# Mutating a minibinder against the Turnip yellow mosaic virus capsid protein

The target was the capsid protein of Turnip yellow mosaic virus: MEIDKELAPQDRTVTVATVLPTVPGPSPFTIKQPFQSEVLFAGTKDAEASLTIANIDSVSTLTTFYRHASLESLWVTIHPTLQAPAFPTTVGVCWVPANSPVTPTQITKTYGGQIFCIGGAINTLSPLIVKCPLEMMNPRVKDSIQYLDSPKLLISITAQPTAPPASTCIITVSGTLSMHSPLITDTST

The starting design, and first lead, was an 89-residue minibinder: SDSFDYTLEQLNKFADKLFNMPKISEKLFKSKKERERFIRFAKRFLRENPEFLENFREQFKQQGMTKDNGLTQFLIQVYFVVKEMMKQQ

Backbone model:
């Protein structure tokens, strides 16, 4: 098993030609760039994760090309797999500022934290979506000072004692970046 | 108005410029060797796949991009396509 390939890139982001709207409004050079990243394959064991969105590979890579970037929308999606009916999984998620000291063990006592039971005989198999309340956080994701209170996603996973043969859910982070001031220009245009 | 009328030679020069910027190269590549290999693959990809540029010219026109945004978006798309190609063994 070549674990080194699994440890290197987790990048399953938007790799197709991205449709970017022209900005006819107040910022003539602003690009809106949708993204979606698979951030966790879960449910085979208990797990905790704390993900600063500015640092996930898709966001970090896309924002590298512009001087300024902020989030216009952001959400997490929990996608149950075919393993979920036989192996119910408890998934907790919470959006917090990156400088928050809250840990995944504190999701249920943190405003906006939610716990879901995925799979089993009677639970839903539809994707579950939790929007980030961007109005309560700094949406800027490029500038080290601004990263201090940019969005962070807390995740907790409680799996069955008997490990399933594969993940019971896939967790994705999706949103839209608003970016401007590209690092490279052609002054002749 | 604006068309994405850069030549392949001009785009190769912009790719060299962008992907050798320290702010970009230090984030995107683990080593100078990886960066140089990437740039060679990117130039070869563009040369061998002329429809990629032609398809982007149509996208640029349909979306009404500015030329500077179009240039950056083109190079971003090249980055992701070539990185995926290089993962295939």
């Amino acid at each position: 098993m070549e674990i080194d390939k699994e440890l290197a890139p987790q990048d399953r982001t938007v790799t197709v030609a991205t449709v970017l709207p022209t900005v006819p409004g107040p910022s003539p050079f602003t690009i809106k760039q949708p993204f979606q990243s698979e951030v966790l394959f879960a449910g085979t064991k208990d797990a905790e994760a704390s993900l600063t969105i500015a640092n996930i590979d898709s966001v970090s890579t896309l924002t590298t090309f512009y001087r300024h970037a902020s989030l216009e929308s952001l959400w997490v999606t929990i996608h149950p797999t075919l393993q979920a009916p036989a192996f119910p999984t408890t998934v907790g998620v919470c959006w917090v500022p990156a400088n928050s000291p809250v840990t995944p063990t504190q999701i249920t006592k943190t405003y906006g934290g939610q716990i879901f039971c995925i799979g089993g005989a009677i639970n839903t198999l539809s994707p579950l979506i939790v929007k980030c309340p961007l109005e309560m956080m700094n949406p800027r994701v490029k500038d080290s000072i601004q990263y201090l209170d940019s969005p962070k996603l807390l995740i907790s996973i409680t799996a069955q004692p008997t490990a399933p043969p594969a993940s019971t859910c896939i967790i994705t982070v999706s949103g839209t970046l608003s970016m401007h001031s590209p690092l490279i220009t052609d002054t002749s245009t | 108005s604006d068309s994405f009328d850069y030549t392949l030679e001009q785009l190769n020069k912009f790719a060299d410029k962008l992907f050798n910027m320290p702010k970009i190269s230090e984030k995107l590549f683990k080593s100078k060797k990886e960066r140089e290999r990437f740039i060679r693959f990117a130039k070869r990809f563009l040369r061998e796949n002329p429809e990629f540029l032609e398809n982007f010219r149509e996208q640029f026109k349909q979306q009404g991009m500015t030329k500077d945004n179009g240039l950056t978006q083109f190079l971003i798309q090249v980055y992701f396509v070539v990185k995926e190609m290089m993962k295939q063994q």

The site centred on a helical patch of the target comprising Thr61, Leu62, Thr64 and Phe65, with Tyr66 adjacent. The binder also met the target's Pro28–Ile31 stretch and its C-terminal tail, from Pro182 onward. Below, residues belong to the binder unless marked as the target's. All structures and outcomes were computed rather than measured, so real binding may differ.

## Ile76Phe

Ile76, in helix 5, rested against target Phe65. With phenylalanine there, predicted binding was far weaker. The ring reached target Val19, Gln33 and Leu62 as well as Phe65, but the binder lost a hydrogen bond to the tail. The site probably suited isoleucine's compact shape, and extra contacts did not mean a better fit.

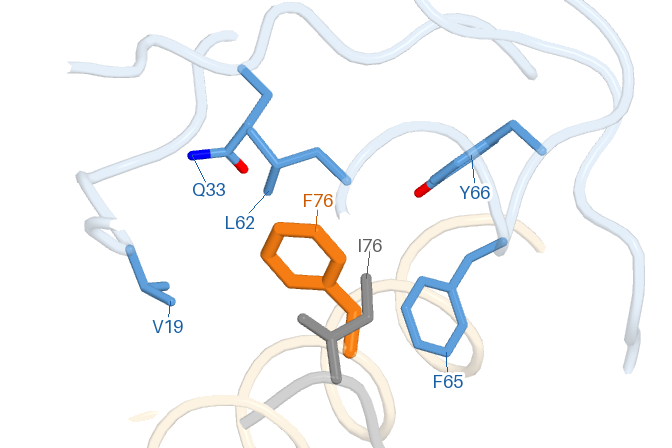
Ile76Phe, with the old side chain gray, the new one orange, and target Val19, Gln33, Leu62 and Phe65 blue. These views use one predicted model apiece and draw its polar contacts as dashes; the discussion ignores those that don't recur across predictions.

## Met65Lys + Asn69Leu + Ile76Tyr

Loop residue Met65 grazed target Thr22. In helix 5, Asn69 hydrogen-bonded to the target's Phe29 backbone, and Ile76 touched its Phe65. This candidate was much less likely to bind, by the model. Lys65 gained backbone hydrogen bonds and Tyr76 reached target Leu20, but the binder shifted and Leu69 could only pack. Lost polarity at 69 or bulk at 76 may have contributed.

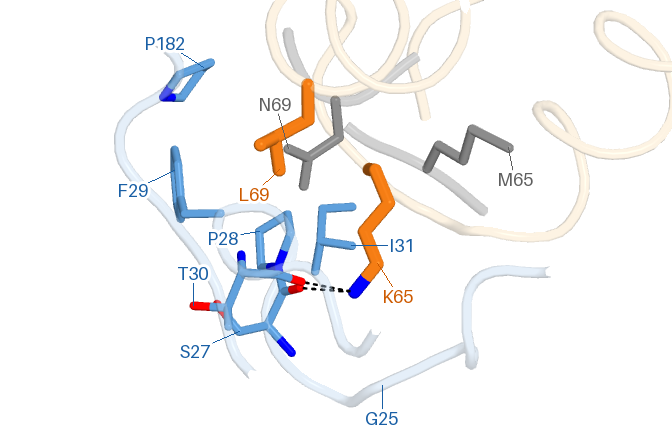
Asn69Leu and Met65Lys beside target Ser27 to Ile31.

## Tyr6Lys + Ile76Leu

Tyr6, in the opening loop, hydrogen-bonded to target Asp186, while Ile76 met target Phe65. The double mutant was predicted to bind more weakly. Leu76 touched target Leu62 and Phe65, but Lys6 found no lasting partner, and Phe14 left the tail as the binder moved. Either mutation could have been responsible.

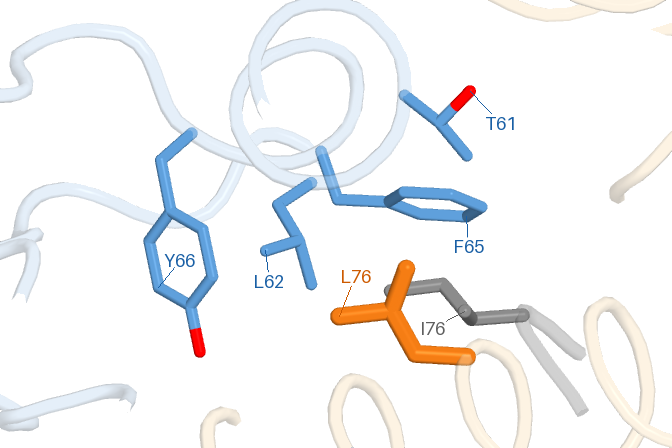
Ile76Leu with target Thr61, Leu62, Phe65 and Tyr66.

## Ile24Val + Asn69Ser

Ile24, in helix 2, lay against target Thr64, Phe65 and Leu183, and Asn69 bonded to the target's Phe29 backbone. Shortening both was predicted to diminish binding. The binder repositioned, Val24 kept only target Thr64, and Ser69 made no stable contact. Serine was perhaps too short to reach the backbone.

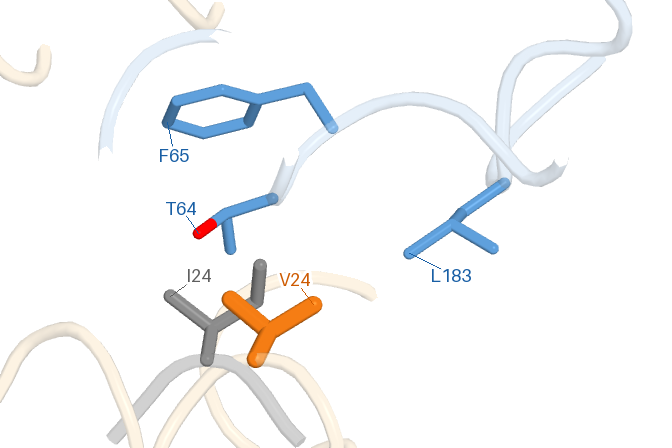
Ile24Val near target Thr64, Phe65 and Leu183.

## Gln59Arg + Phe60Tyr

Neither Gln59 nor Phe60, both in helix 4, touched the target consistently. The candidate was predicted to bind more tightly and became the current lead, carrying both mutations forward. The new residues also lacked stable contacts, although Lys17 and Thr66 gained hydrogen bonds to the backbone of target Thr185 and Pro28, respectively. The benefit may have been indirect and could not be assigned to either mutation.

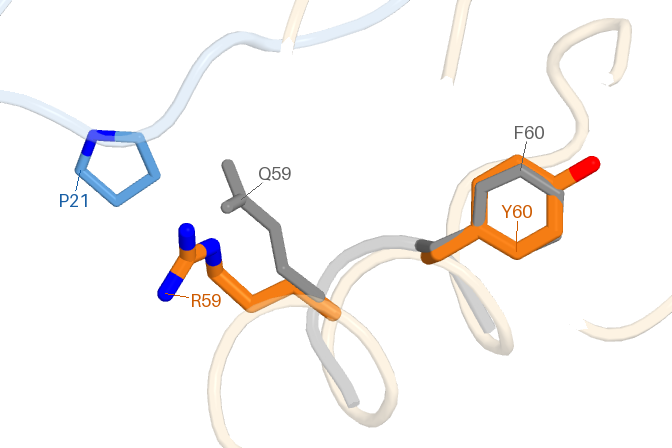
Gln59Arg and Phe60Tyr with target Pro21, the old binder superimposed on the new pose.

## Phe14Leu + Lys27Asn

Phe14, in helix 1, leaned on target Ile184 and Asp186, and Lys27, in helix 2, on target Ser60 and Thr64. Predicted binding was about the same, so the current lead stayed. Leu14 let go of the tail, while Asn27 still touched target Thor64. A neutral pair can hide opposing effects.

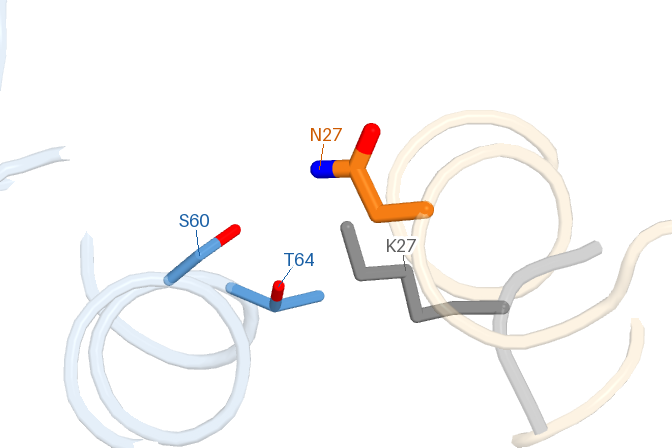
Lys27Asn beside target Ser60 and Thr64.

## Ile24Val

Ile24, which contacted target Thr64, Phe65 and Leu183, was now shortened alone. By the model, this candidate was about as likely to bind as the current lead, and it was not kept. Val24 again retained only target Thr64. That tolerance pointed to Asn69Ser as the costly half of the earlier pair, though the lead had since changed.

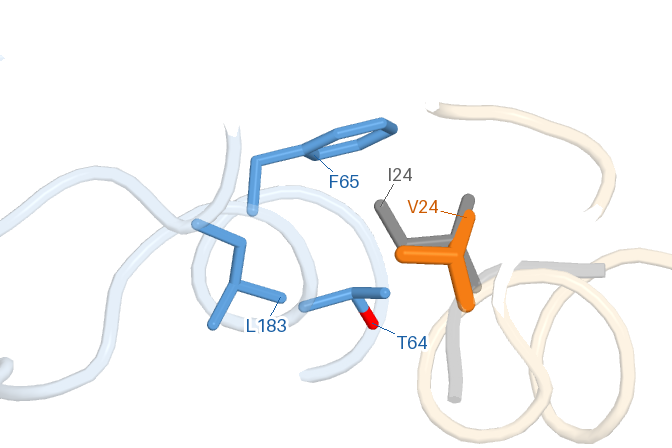
Ile24Val with target Thr64, Phe65 and Leu183.

## Lys27Thr

Threonine replaced Lys27, which lay along target Ser60 and Thr64. Predicted binding was weaker. Thr27 touched only target Thr64, but so had Asn27, so contacts alone did not explain the loss. Threonine's branching near the backbone may have suited this helical position poorly.

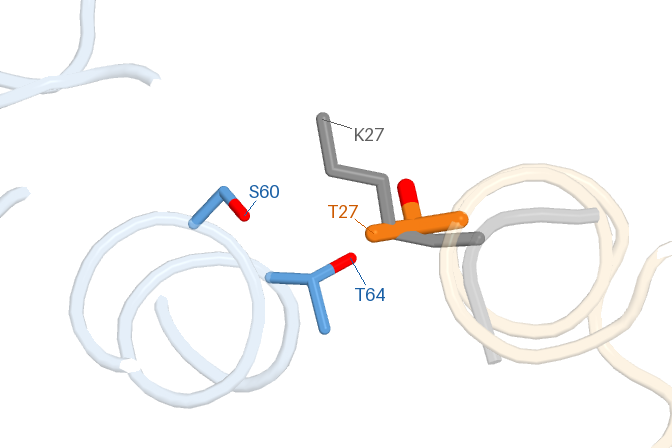
Lys27Thr beside target Ser60 and Thr64.

## Asn69Trp + Gln77Ser

In the current lead, Asn69 hydrogen-bonded to the backbone of target Pro28 and Phe29, while Gln77, further along helix 5, brushed target Thr22. The mutations were predicted to diminish binding greatly. Trp69 kept the bond to target Pro28 and packed widely, but the binder shifted and Thr66 lost its backbone pairing. The large ring may have displaced a precise polar arrangement.

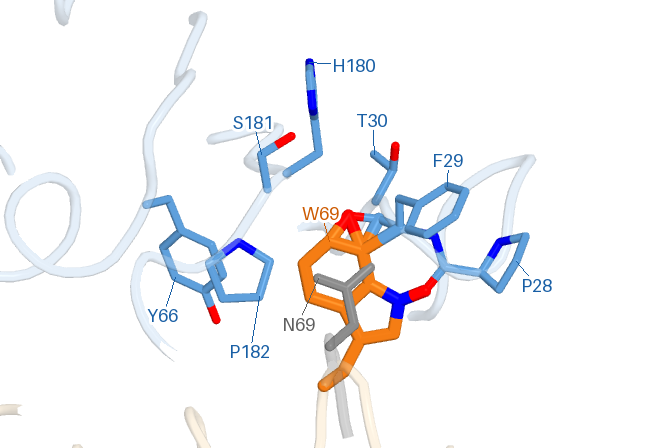
Asn69Trp among target Pro28, Phe29, Tyr66, His180 and Pro182.

## Phe14Lys + Thr66Ile + Leu71Met

Phe14 rested on the tail, loop residue Thr66 paired with the target's Pro28 backbone, and Leu71 in helix 5 skimmed target Ile184. The triple mutant was predicted to bind far more weakly. Lys14 and the Met71 backbone formed hydrogen bonds to the tail, while Ile66 left target Pro28 and Phe29 for Ile31. The new bonds apparently could not replace the aromatic packing, the backbone pairing, or both.

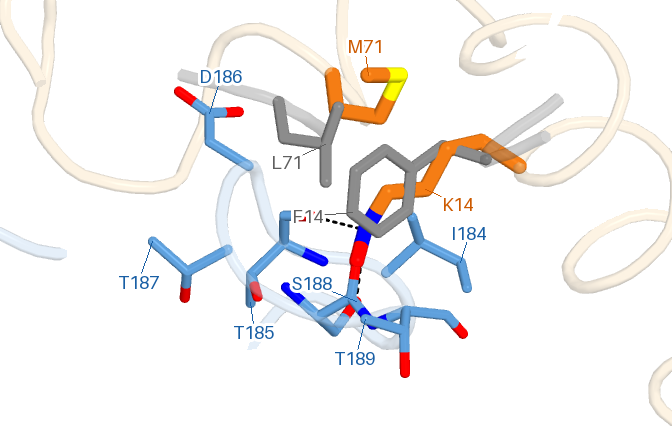
Phe14Lys and Leu71Met along target Ile184 to Thr189.

## Asn69Met + Gln73Asn

Asn69 bonded to the target's backbone, and Gln73, one helical turn away, to target Thr22 and Tyr66. The model rated this candidate less likely to bind. Met69 packed broadly and Asn73 touched target Pro21, but neither made a hydrogen bond. Packing seemed a poor substitute for polar contacts here.

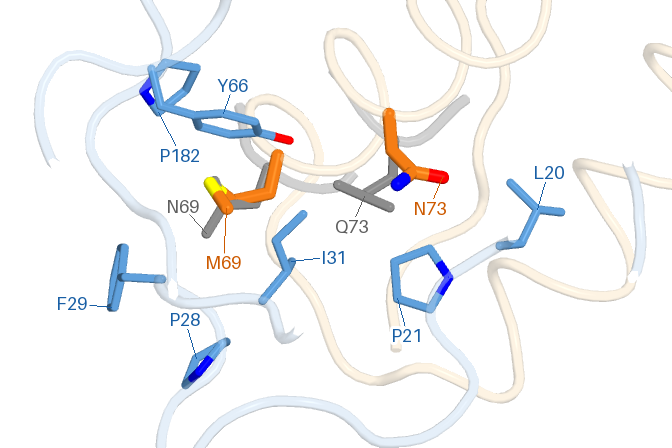
Asn69Met and Gln73Asn with target Pro21, Phe29, Ile31 and Tyr66.

## Phe14Leu

Phe14, against target Ile184 and Asp186, was next mutated on its own. Predicted binding became weaker. Leu14 scarcely reached target Asp186 and the binder shifted, suggesting that the ring helped to seat the tail. In hindsight, Lys27Asn may have offset this loss in the earlier pair.

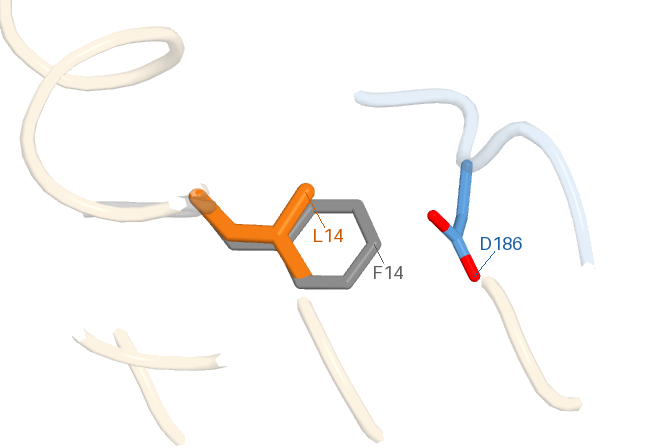
Phe14Leu near target Asp186, the old binder superimposed on the new pose.

## Lys27Asn + Glu48Asp + Leu75Phe

Lys27 touched target Ser60 and Thr64, Glu48 in helix 3 had no regular target partner, and Leu75 in helix 5 grazed target Ile184. This candidate was predicted to bind slightly more tightly, and all three mutations entered the current lead. Asn27 now hydrogen-bonded to target Ser60 and Thr64, whereas Asp48 and Phe75 made no lasting contact. An amide suits those hydroxyl groups, making Asn27 a plausible contributor, but it was never tested alone.

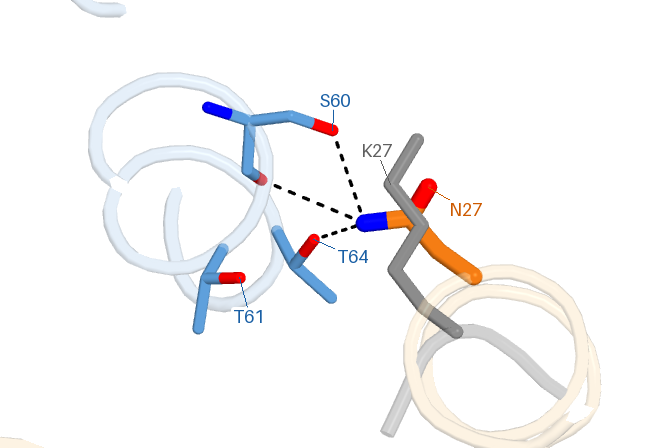
Lys27Asn with target Ser60, Thr61 and Thr64.

## Asp68Lys

Asp68, early in helix 5, touched target Thr185 and bonded to the backbone of target Asp186. Reversing its charge was predicted to boost binding slightly, and Lys68 joined the current lead. It lay against target Pro182, Thr185 and Thr187, and Tyr6 and Phe14 also engaged target Thr187. Lysine's longer chain probably packed better, and removing a negative charge near target Asp186 may have helped.

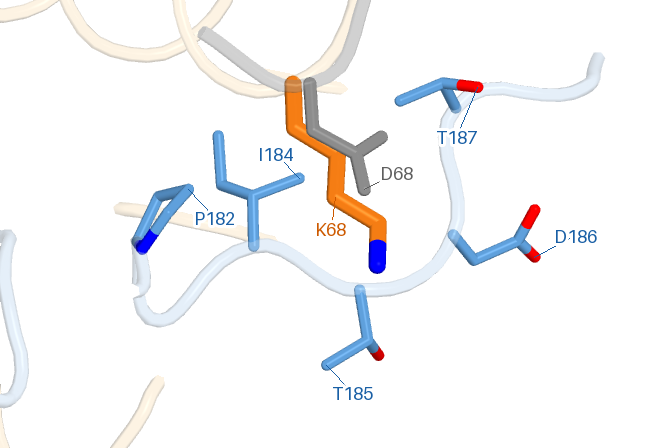
Asp68Lys beside target Pro182, Thr185, Asp186 and Thr187.

## Phe80Ile

Phe80, in helix 5, covered target Thr61 and Leu62. Isoleucine left predicted binding essentially unchanged and was not adopted. Ile80 met target Val16 instead, so one hydrophobic contact may have compensated for the others.

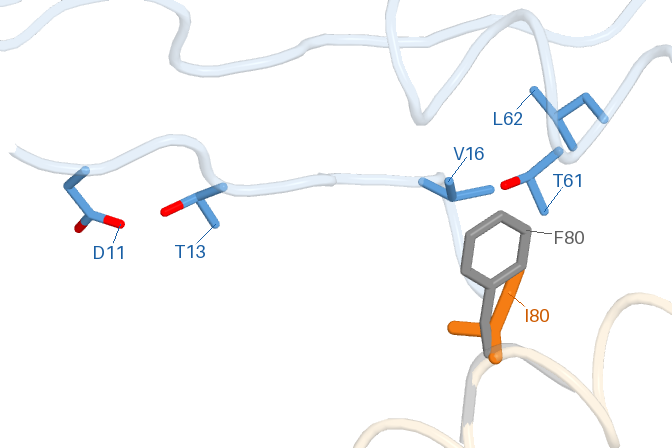
Phe80Ile with target Val16, Thr61 and Leu62.

## Thr72Gln

Thr72, in helix 5, nestled among target Phe65, Tyr66 and Pro182. With glutamine, the binder was far less likely to bind, by the model. Gln72 traded target Phe65 for Ile184, while Tyr6 and Lys67 lost contacts with target Thr187. This junction between the helical patch and the tail probably lacked room for a longer polar side chain.

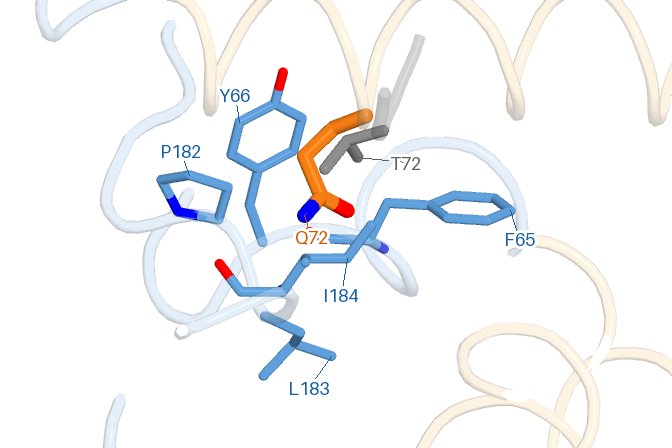
Thr72Gln among target Phe65, Tyr66, Pro182 and Ile184.

## The final design

The best design carried Lys27Asn + Glu48Asp + Gln59Arg + Phe60Tyr + Asp68Lys + Leu75Phe, and its predicted binding was far stronger than the starting design's.

Its sequence was: SDSFDYTLEQLNKFADKLFNMPKISENLFKSKKERERFIRFAKRFLRDNPEFLENFRERYKQQGMTKKNGLTQFFIQVYFVVKEMMKQQ

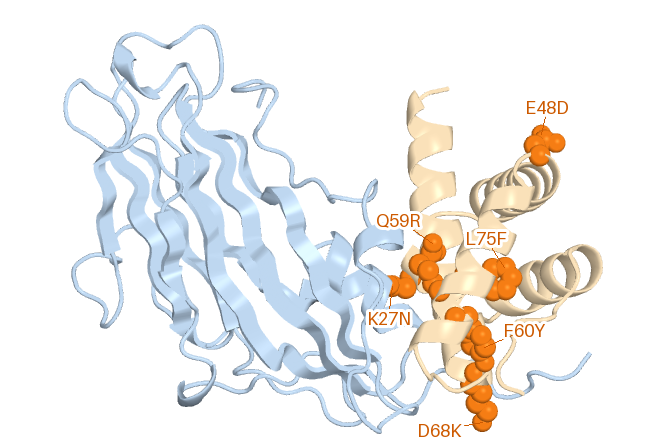
The final complex, with the target pale blue, the binder pale orange and the mutated side chains as orange spheres.

## What this target wants from a binder

The predictions favored a closely fitted core around target Phe65, formed by Leu18, Phe19, Ile24, Leu28, Thr72 and Ile76. Compact, branched side chains did best at 72 and 76, whereas position 24 tolerated valine and nearby position 80 tolerated isoleucine.

Around that core, the favored designs used amides for hydrogen bonding: Asn69 to the target's Pro28–Phe29 backbone, Gln73 to its Tyr66, and Asn27 to its Ser60 and Thor64. Support for these came from combined mutations, as it did for keeping Arg59 with Tyr60. Along the tail, the model preferred an aromatic ring at 14 and lysine over aspartate at 68.

The predictions argued against enlarging 72 or 76, placing threonine at 27, removing the ring at 14, or trading the hydrogen bonds at 69 for more packing.